The target is a chromosome partitioning protein from Bradyrhizobium.

Target sequence: MRSVISVVQRKGGAGKTTIAISLAGDLYRRGMLVDVIDADPQRSAAEWAAPGRLPFRVSEVPLQYGQAGNWANLIRSAPGSITIIDTPPHEYAVGAAVAVADVVVLPCTPSGLDLSATEETISAIAFARSKRDADVPTFLVPNRVDPRTLEGQQIVDALSDLGEIVCNPIASRLAYVRAFSAGILPKGQAISIELAGLSEPVLEVIAS

Starting minibinder sequence: HIDPDKLNLEQKKKVLFSFMYDIITYVVDNAGEDNEGLEELIERIFFTIESGDIEKMKAMIREVLALQQ

Co-folded model of the target and the binder:
């Protein structure tokens, strides 16, 4: 059966596209048939894919207001066994993203962390999730973490009180910036270990 | 039972988001069907919330409640 993972962010700047592409890359490395849908009018995932160096398809399927049903049909026609959606950062998109998803991933960064705004996003996901008959697990992903900073040291504890699953942190690394610029997947042993902290829990809920 | 006249601004927004997400979920679950009217309603709810206009929000809540009957 196909699985849909929606990467959700109500406000920009949390690394939504980086997480979507990096998760797809790690799942691909694990032997999964993966594709990415860029639903964001900013087209960041499509821009990453433009050089043709990613090992999976990235398709532009923008979410337009008043088109949630047609959008869902296009998502369901995607070729992968696992489809990852890079969603637009607004509340209409949260509703549509959760409605199509089997798993929701919410990136959070220490430098821009606003716990009130994060709680509002979690609440929006929970409202949309409550309309589904099926469970839709949500993973909070600490992203761009620098453990030398106070914010980086505190982010996991800060997120742990919000009632959702918190993944192992993903460090701030120049390798992600360079990967975007070159149109390739980020590489490195530390990156692979950190991404496993997201990929493994996600695969466990998809397999069950 | 919802009385729009008794809701503050944040409560009106919460009710409207709940309506919007309920309708979005229905449309996504029934994507092969003709949902043009419901898609238009979702869009109207969303832009009513974005307007920040308390009277428009109140009117929208009454409209959606009437449709549920």
């Amino acid at each position: 059966m196909r699985s849909v993972i929606s990467v959700v962010q109500r406000k920009g700047g949390a690394g939504k596209t980086t997480i979507a592409i990096s998760l797809a890359g790690d799942l691909y490395r694990r032997g999964m048939l993966v594709d990415v849908i860029d639903a964001d009018p900013q087209r960041s995932a499509a821009e990453w894919a433009a050089p043709g160096r990613l090992p999976f398809r990235v398709s532009e399927v923008p979410l337009q207001y008043g088109q949630a049903g047609n959008w869902a049909n296009l998502i369901r026609s995607a070729p992968g066994s696992i489809t990852i959606i890079d969603t637009p950062p607004h509340e209409y998109a949260v509703g549509a993203a959760v409605a199509v998803a089997d798993v929701v991933v919410l990136p959070c960064t220490p430098s821009g962390l606003d716990l009130s705004a994060t709680e509002e996003t979690i609440s929006a996901i929970a409202f949309a999730r409550s309309k589904r008959d099926a469970d839709v697990p949500t993973f909070l992903v600490p992203n761009r973490v620098d453990p030398r900073t106070l914010e980086g040291q505190q982010i996991v504890d800060a997120l742990s009180d919000l009632g959702e699953i918190v993944c192992n942190p993903i460090a701030s690394r120049l390798a992600y910036v360079r990967a975007f610029s070159a149109g390739i997947l980020p590489k490195g042993q530390a990156i692979s270990i950190e991404l496993a902290g997201l990929s493994e829990p996600v695969l466990e809920v998809i397999a069950s | 039972h919802i009385d729009p006249d008794k809701l503050n601004l944040e409560q009106k927004k919460k009710v409207l988001f709940s309506f919007m997400y309920d309708i979005i979920t229905y449309v996504v679950d029934n994507a092969g069907e003709d949902n043009e009217g419901l898609e238009e309603l979702i869009e109207r709810i969303f832009f009513t919330i974005e307007s920040g206009d308390i009277e428009k929000m109140k009117a929208m809540i009454r409209e959606v409640l009437a449709l549920q009957q």

All structures and binding effects described here are computed predictions, not measurements.

Round 1 makes two substitutions in the binder, Asp22Asn and Val28Met, and the predicted outcome for binding is a steep decline. In the parent sequence, both sit on helix 1: Asp22 lies against target Lys131, and Val28 nestles among target Ala72, Ala99 and Val100. The variant cannot be placed reliably on the target. Methionine may be too long for that patch, and asparagine gives up a charge beside a lysine, but neither effect is isolated. Both are dropped.

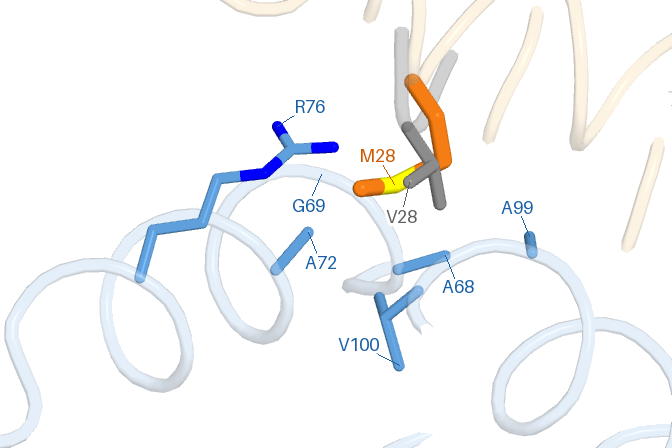
Val28Met laid onto the parent's pose near target Ala72, Ala99 and Val100, with the old side chain gray, the new one orange and target residues blue. Throughout, dashed lines are the polar contacts of just the one model drawn; only those that persist from model to model count as bonds in the text.

Round 2 tests Glu43Lys, which is classed as affinity-enhancing in the prediction. This helix 2 position rests against target Tyr65 before and after, so the contacts do not explain the gain. Lys43 enters the parent sequence.

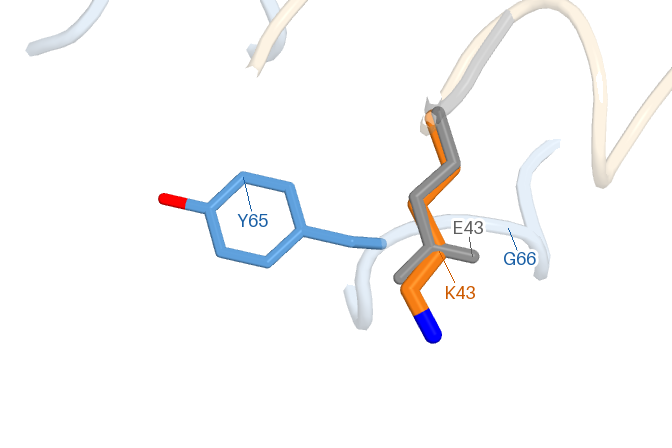
Glu43Lys beside target Tyr65 and Gly66.

Introduced together in round 3, Ser18Asp and Lys43Glu give a lower predicted affinity. On helix 1, Asp18 replaces serine's hydrogen bond to target Lys131 with a salt bridge, while binder Asp22 loses its own bridge to that lysine. The two carboxylates may compete for one partner. Glu43 still touches target Tyr65 but undoes the previous substitution, so either change could be responsible. Neither is kept.

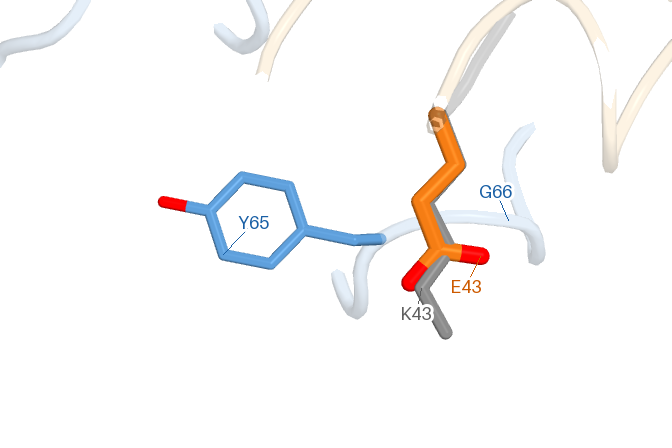
Lys43Glu beside target Tyr65 and Gly66.

Given Ile42Ala in round 4, the binder is expected to bind the target better. Isoleucine on helix 2 presses against target Tyr92, which alanine hardly reaches. Meanwhile, binder Met20 gains contact with target Glu91, and binder Tyr21 gains a hydrogen bond to it. Removing bulk may let helix 1 settle more closely. Ala42 is carried forward with Lys43.

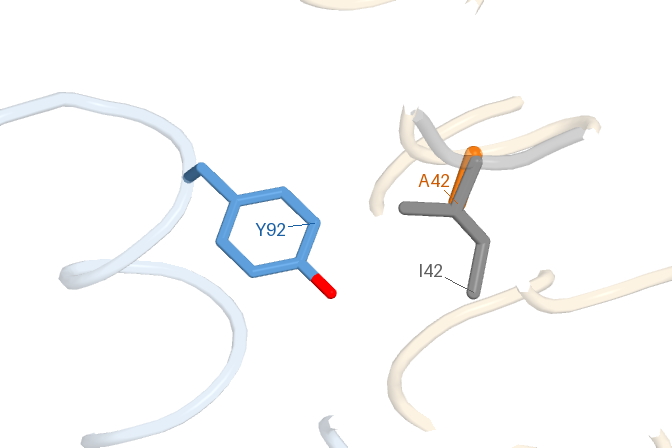
Ile42Ala next to target Tyr92.

Round 5 swaps in Ser18Tyr and Glu39Tyr, and the design ends up a far weaker binder in the prediction. In the parent sequence, Ser18 touches target Phe127 and hydrogen-bonds to Lys131, while Glu39 on helix 2 hydrogen-bonds to the backbone of target Ala68 and Gly69. No dependable pose emerges for the variant. A bulky ring could crowd either site, and both substitutions are discarded.

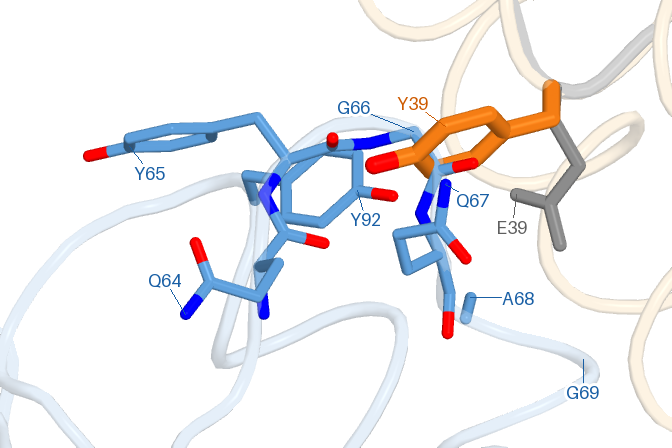
Glu39Tyr laid onto the parent's pose near target Gly66, Gln67, Ala68 and Gly69.

Round 6 concerns Phe17Arg, and predicted binding holds. Phenylalanine on helix 1 lies against target Glu91. Arginine keeps that contact, adds a salt bridge and reaches target Phe127, but binder Tyr21 loses its hydrogen bond to Glu91. The gains and the loss may cancel. Phe17 stays.

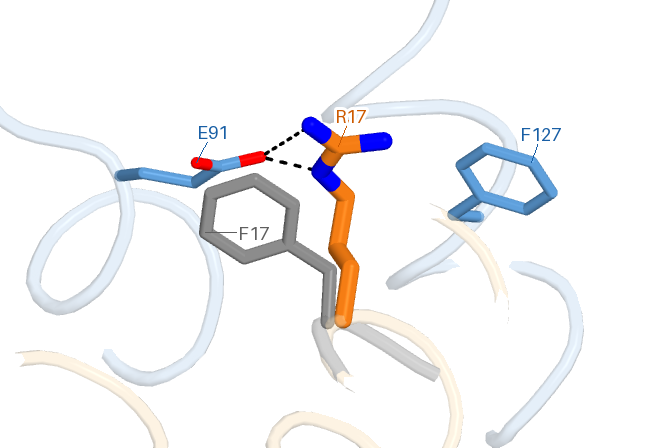
Phe17Arg with target Glu91 and Phe127.

The change in round 7 is Glu39Asp, and the computed outcome is essentially unchanged binding. The shorter side chain retains the hydrogen bonds to the backbone of target Ala68 and Gly69 and adds one to that of Gln67. Carboxylates suit the exposed backbone NH groups at the start of a helix, and either length appears to serve here. The parent sequence retains Glu39.

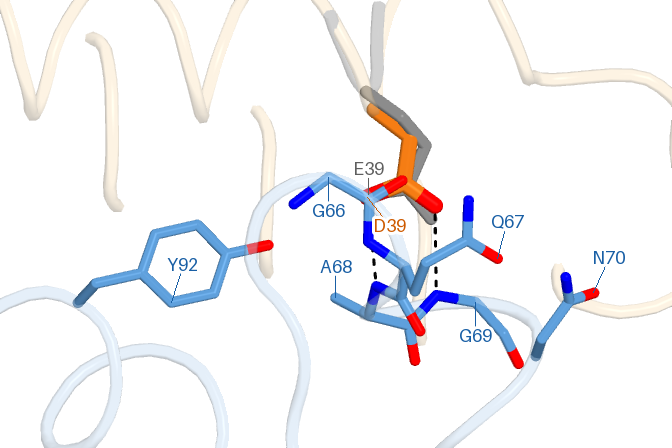
Glu39Asp near target Gly66, Gln67, Ala68 and Gly69.

Round 8 tests Lys43Glu alone, and its predicted classification is affinity-neutral. Lysine touches target Tyr65 and Gly66, whereas glutamate touches only Tyr65. The advantage of lysine in round 2 does not reappear now that the binder carries Ala42, so any charge preference here may depend on context. Lys43 remains.

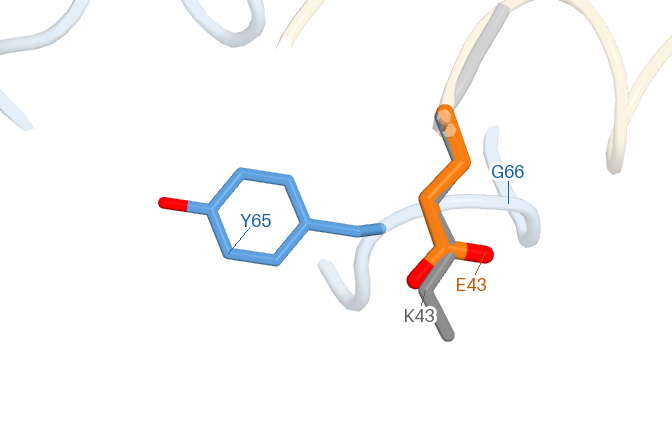
Lys43Glu with target Tyr65 and Gly66.

Introduced in round 9, Ala31His and Glu39Tyr leave the modelled affinity severely compromised. Ala31, in the loop between the binder's first two helices, normally touches target Gly69 and makes a backbone hydrogen bond to Asn73. The variant has no trustworthy placement. Both variants containing Tyr39 fare badly, which casts suspicion on replacing that carboxylate with a ring, although neither isolates it. The pair is dropped.

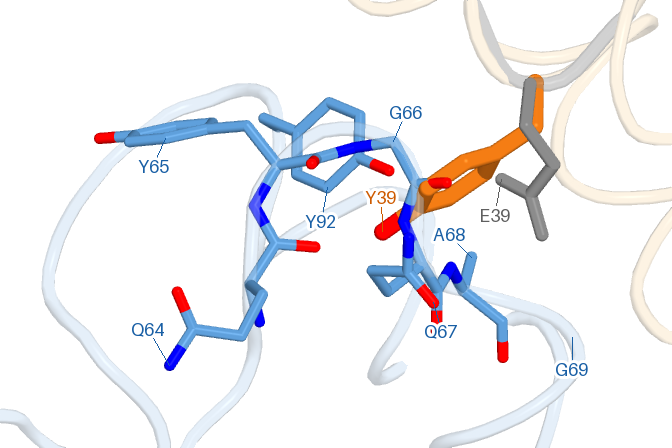
Glu39Tyr superimposed on the parent's pose beside target Gly66, Gln67, Ala68 and Gly69.

If the binder is given Phe17Ile, as in round 10, it is predicted to bind far worse. The modelled pose changes, and residue 17 meets target Phe180 instead of Glu91. Isoleucine branches close to the backbone and may fit poorly at this point in the helix, but the contacts do not establish why the binder moves. The parent sequence is unchanged.

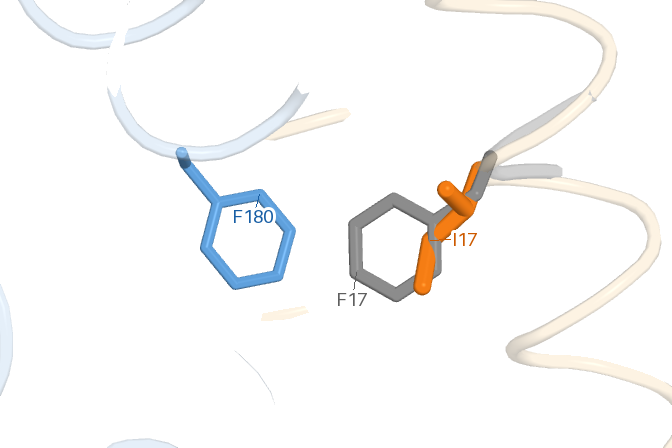
Phe17Ile near target Phe180, with the old binder laid onto the new pose.

With Glu50Lys swapped in for round 11, the design is expected to bind much like the parent sequence. Neither side chain at this helix 2 position makes lasting contact with the target, which may be why charge reversal is tolerated. The Met20 contact and Tyr21 hydrogen bond from the binder to target Glu91 disappear without evident cost. Glu50 stays.

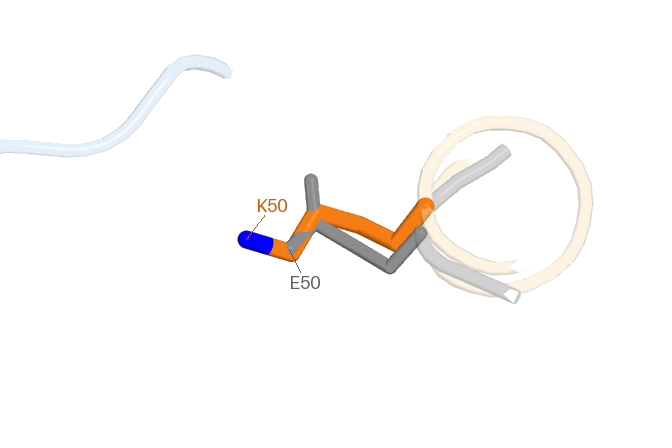
Glu50Lys, with no target residue close enough to be drawn.

Round 12 examines Ala31Leu, and computed binding stays about level. Leucine keeps the contact with target Gly69 and leans on Asn73 and Arg76, but the backbone hydrogen bond to Asn73 is gone. Binder Thr25 picks up target Arg132 as binder Val28 loses target Ala68. This looks like an even exchange, and Ala31 is retained.

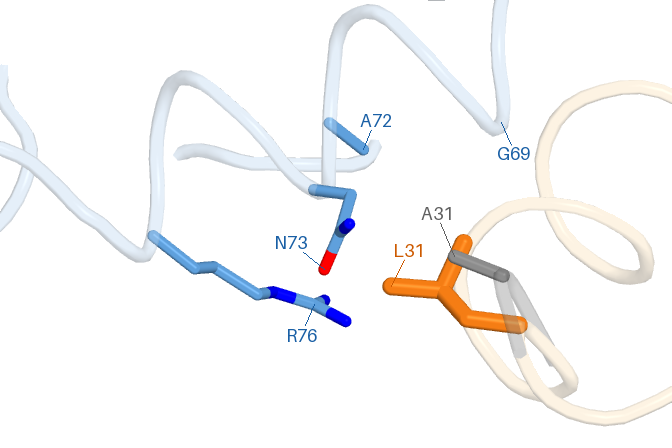
Ala31Leu among target Gly69, Ala72, Asn73 and Arg76.

Round 13 makes the substitution Phe17Asn, and the predicted outcome is no appreciable change. The small polar side chain meets target Glu91 as phenylalanine does, suggesting that this position does not need an aromatic ring. Asn17 is not adopted.

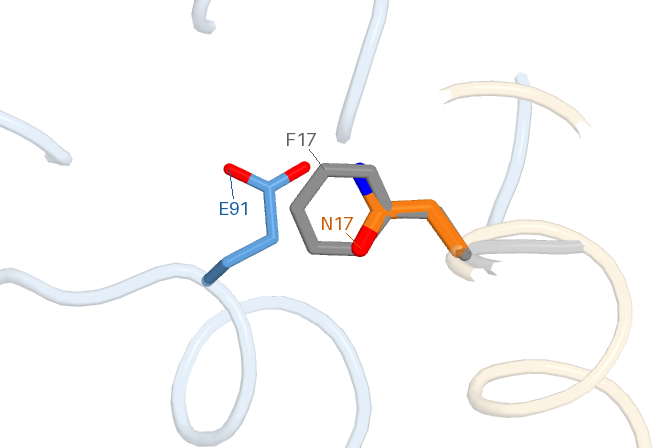
Phe17Asn next to target Glu91.

The round 14 mutant is Phe47Ala, classed by the computation as affinity-neutral. Removing this helix 2 ring ends its contact with target Tyr65, and the binder again loses the Met20 contact and Tyr21 hydrogen bond to target Glu91. The ring seems dispensable, perhaps because binder Phe46 also covers that tyrosine. The parent sequence keeps Phe47.

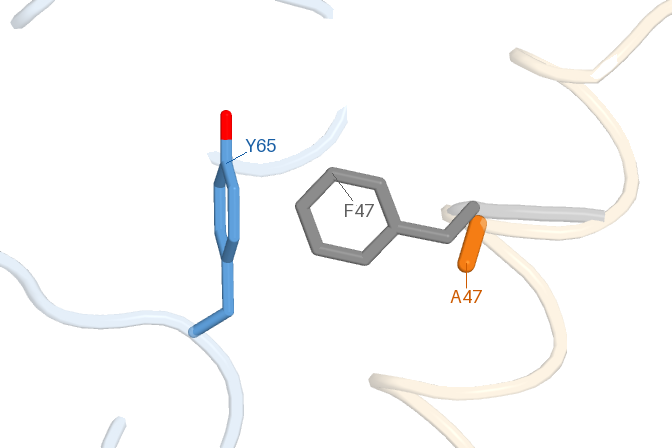
Phe47Ala next to target Tyr65.

Introduced in round 15, Phe17Leu and Ser18Gly give an improved predicted affinity. Leu17 maintains contact with target Glu91 and extends to Phe127. Gly18 gives up serine's hydrogen bond to target Lys131 and only grazes that residue and Phe127. Leucine may supply a favorable nonpolar contact while glycine makes room, but neither can be credited alone. Both are carried forward.

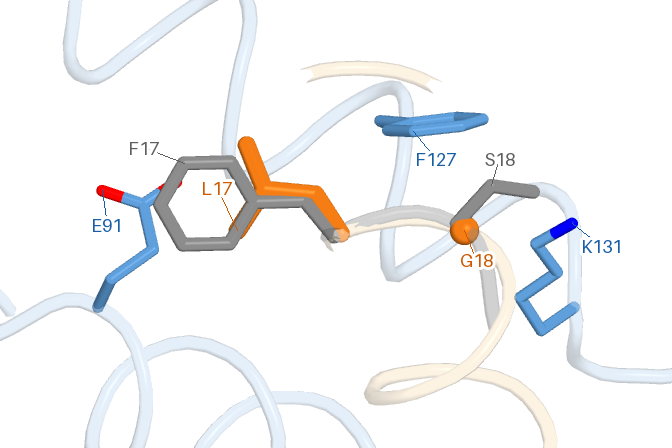
Phe17Leu and Ser18Gly with target Glu91, Phe127 and Lys131.

The best design in the series carries Phe17Leu, Ser18Gly, Ile42Ala and Glu43Lys. It ranks far above the start in predicted binding, and its interface is modelled with confidence.

Final sequence: HIDPDKLNLEQKKKVLLGFMYDIITYVVDNAGEDNEGLEELAKRIFFTIESGDIEKMKAMIREVLALQQ

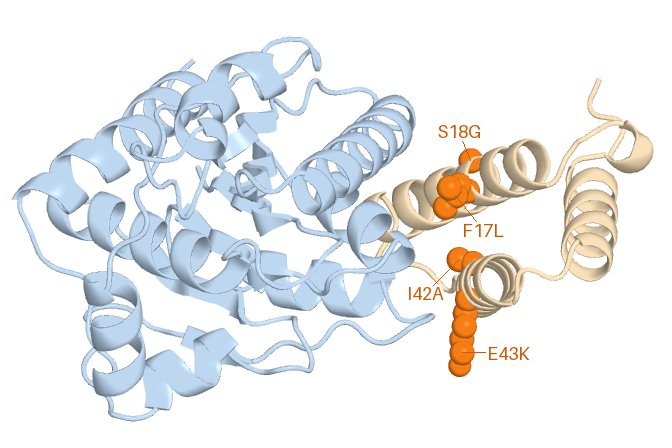
The whole final complex, with the target pale blue, the binder pale orange and side chains that differ from the start as orange spheres.

The predictions favor a binder that presents a largely nonpolar face on two helices. On helix 1, Met20 and Ile24 cover target Tyr92, Tyr21 lies across target Gly95, Phe127 and Ala128, and compact Val28 fits against target Ala72, Ala99 and Val100. On helix 2, Phe46 spans target Tyr65, His90 and Tyr92. These roles rest on modelled contacts, since none of these binder positions is varied alone. Acidic side chains flank this face: Asp22 pairs with target Lys131, and glutamate or aspartate at binder position 39 engages the backbone of target Ala68 and Gly69.

Elsewhere on the binder, the predictions favor a small side chain at 42, leucine at 17 paired with glycine at 18, and lysine at 43, though its advantage is absent alongside Ala42. Positions 31, 47 and 50 tolerate the single substitutions tried. The predictions argue against isoleucine at 17 and, less certainly because the evidence comes from pairs, against tyrosine at 39, tyrosine or aspartate at 18, and Asn22 with Met28. A new salt bridge brings no predicted gain in the variants where an existing bond to the same target residue is lost.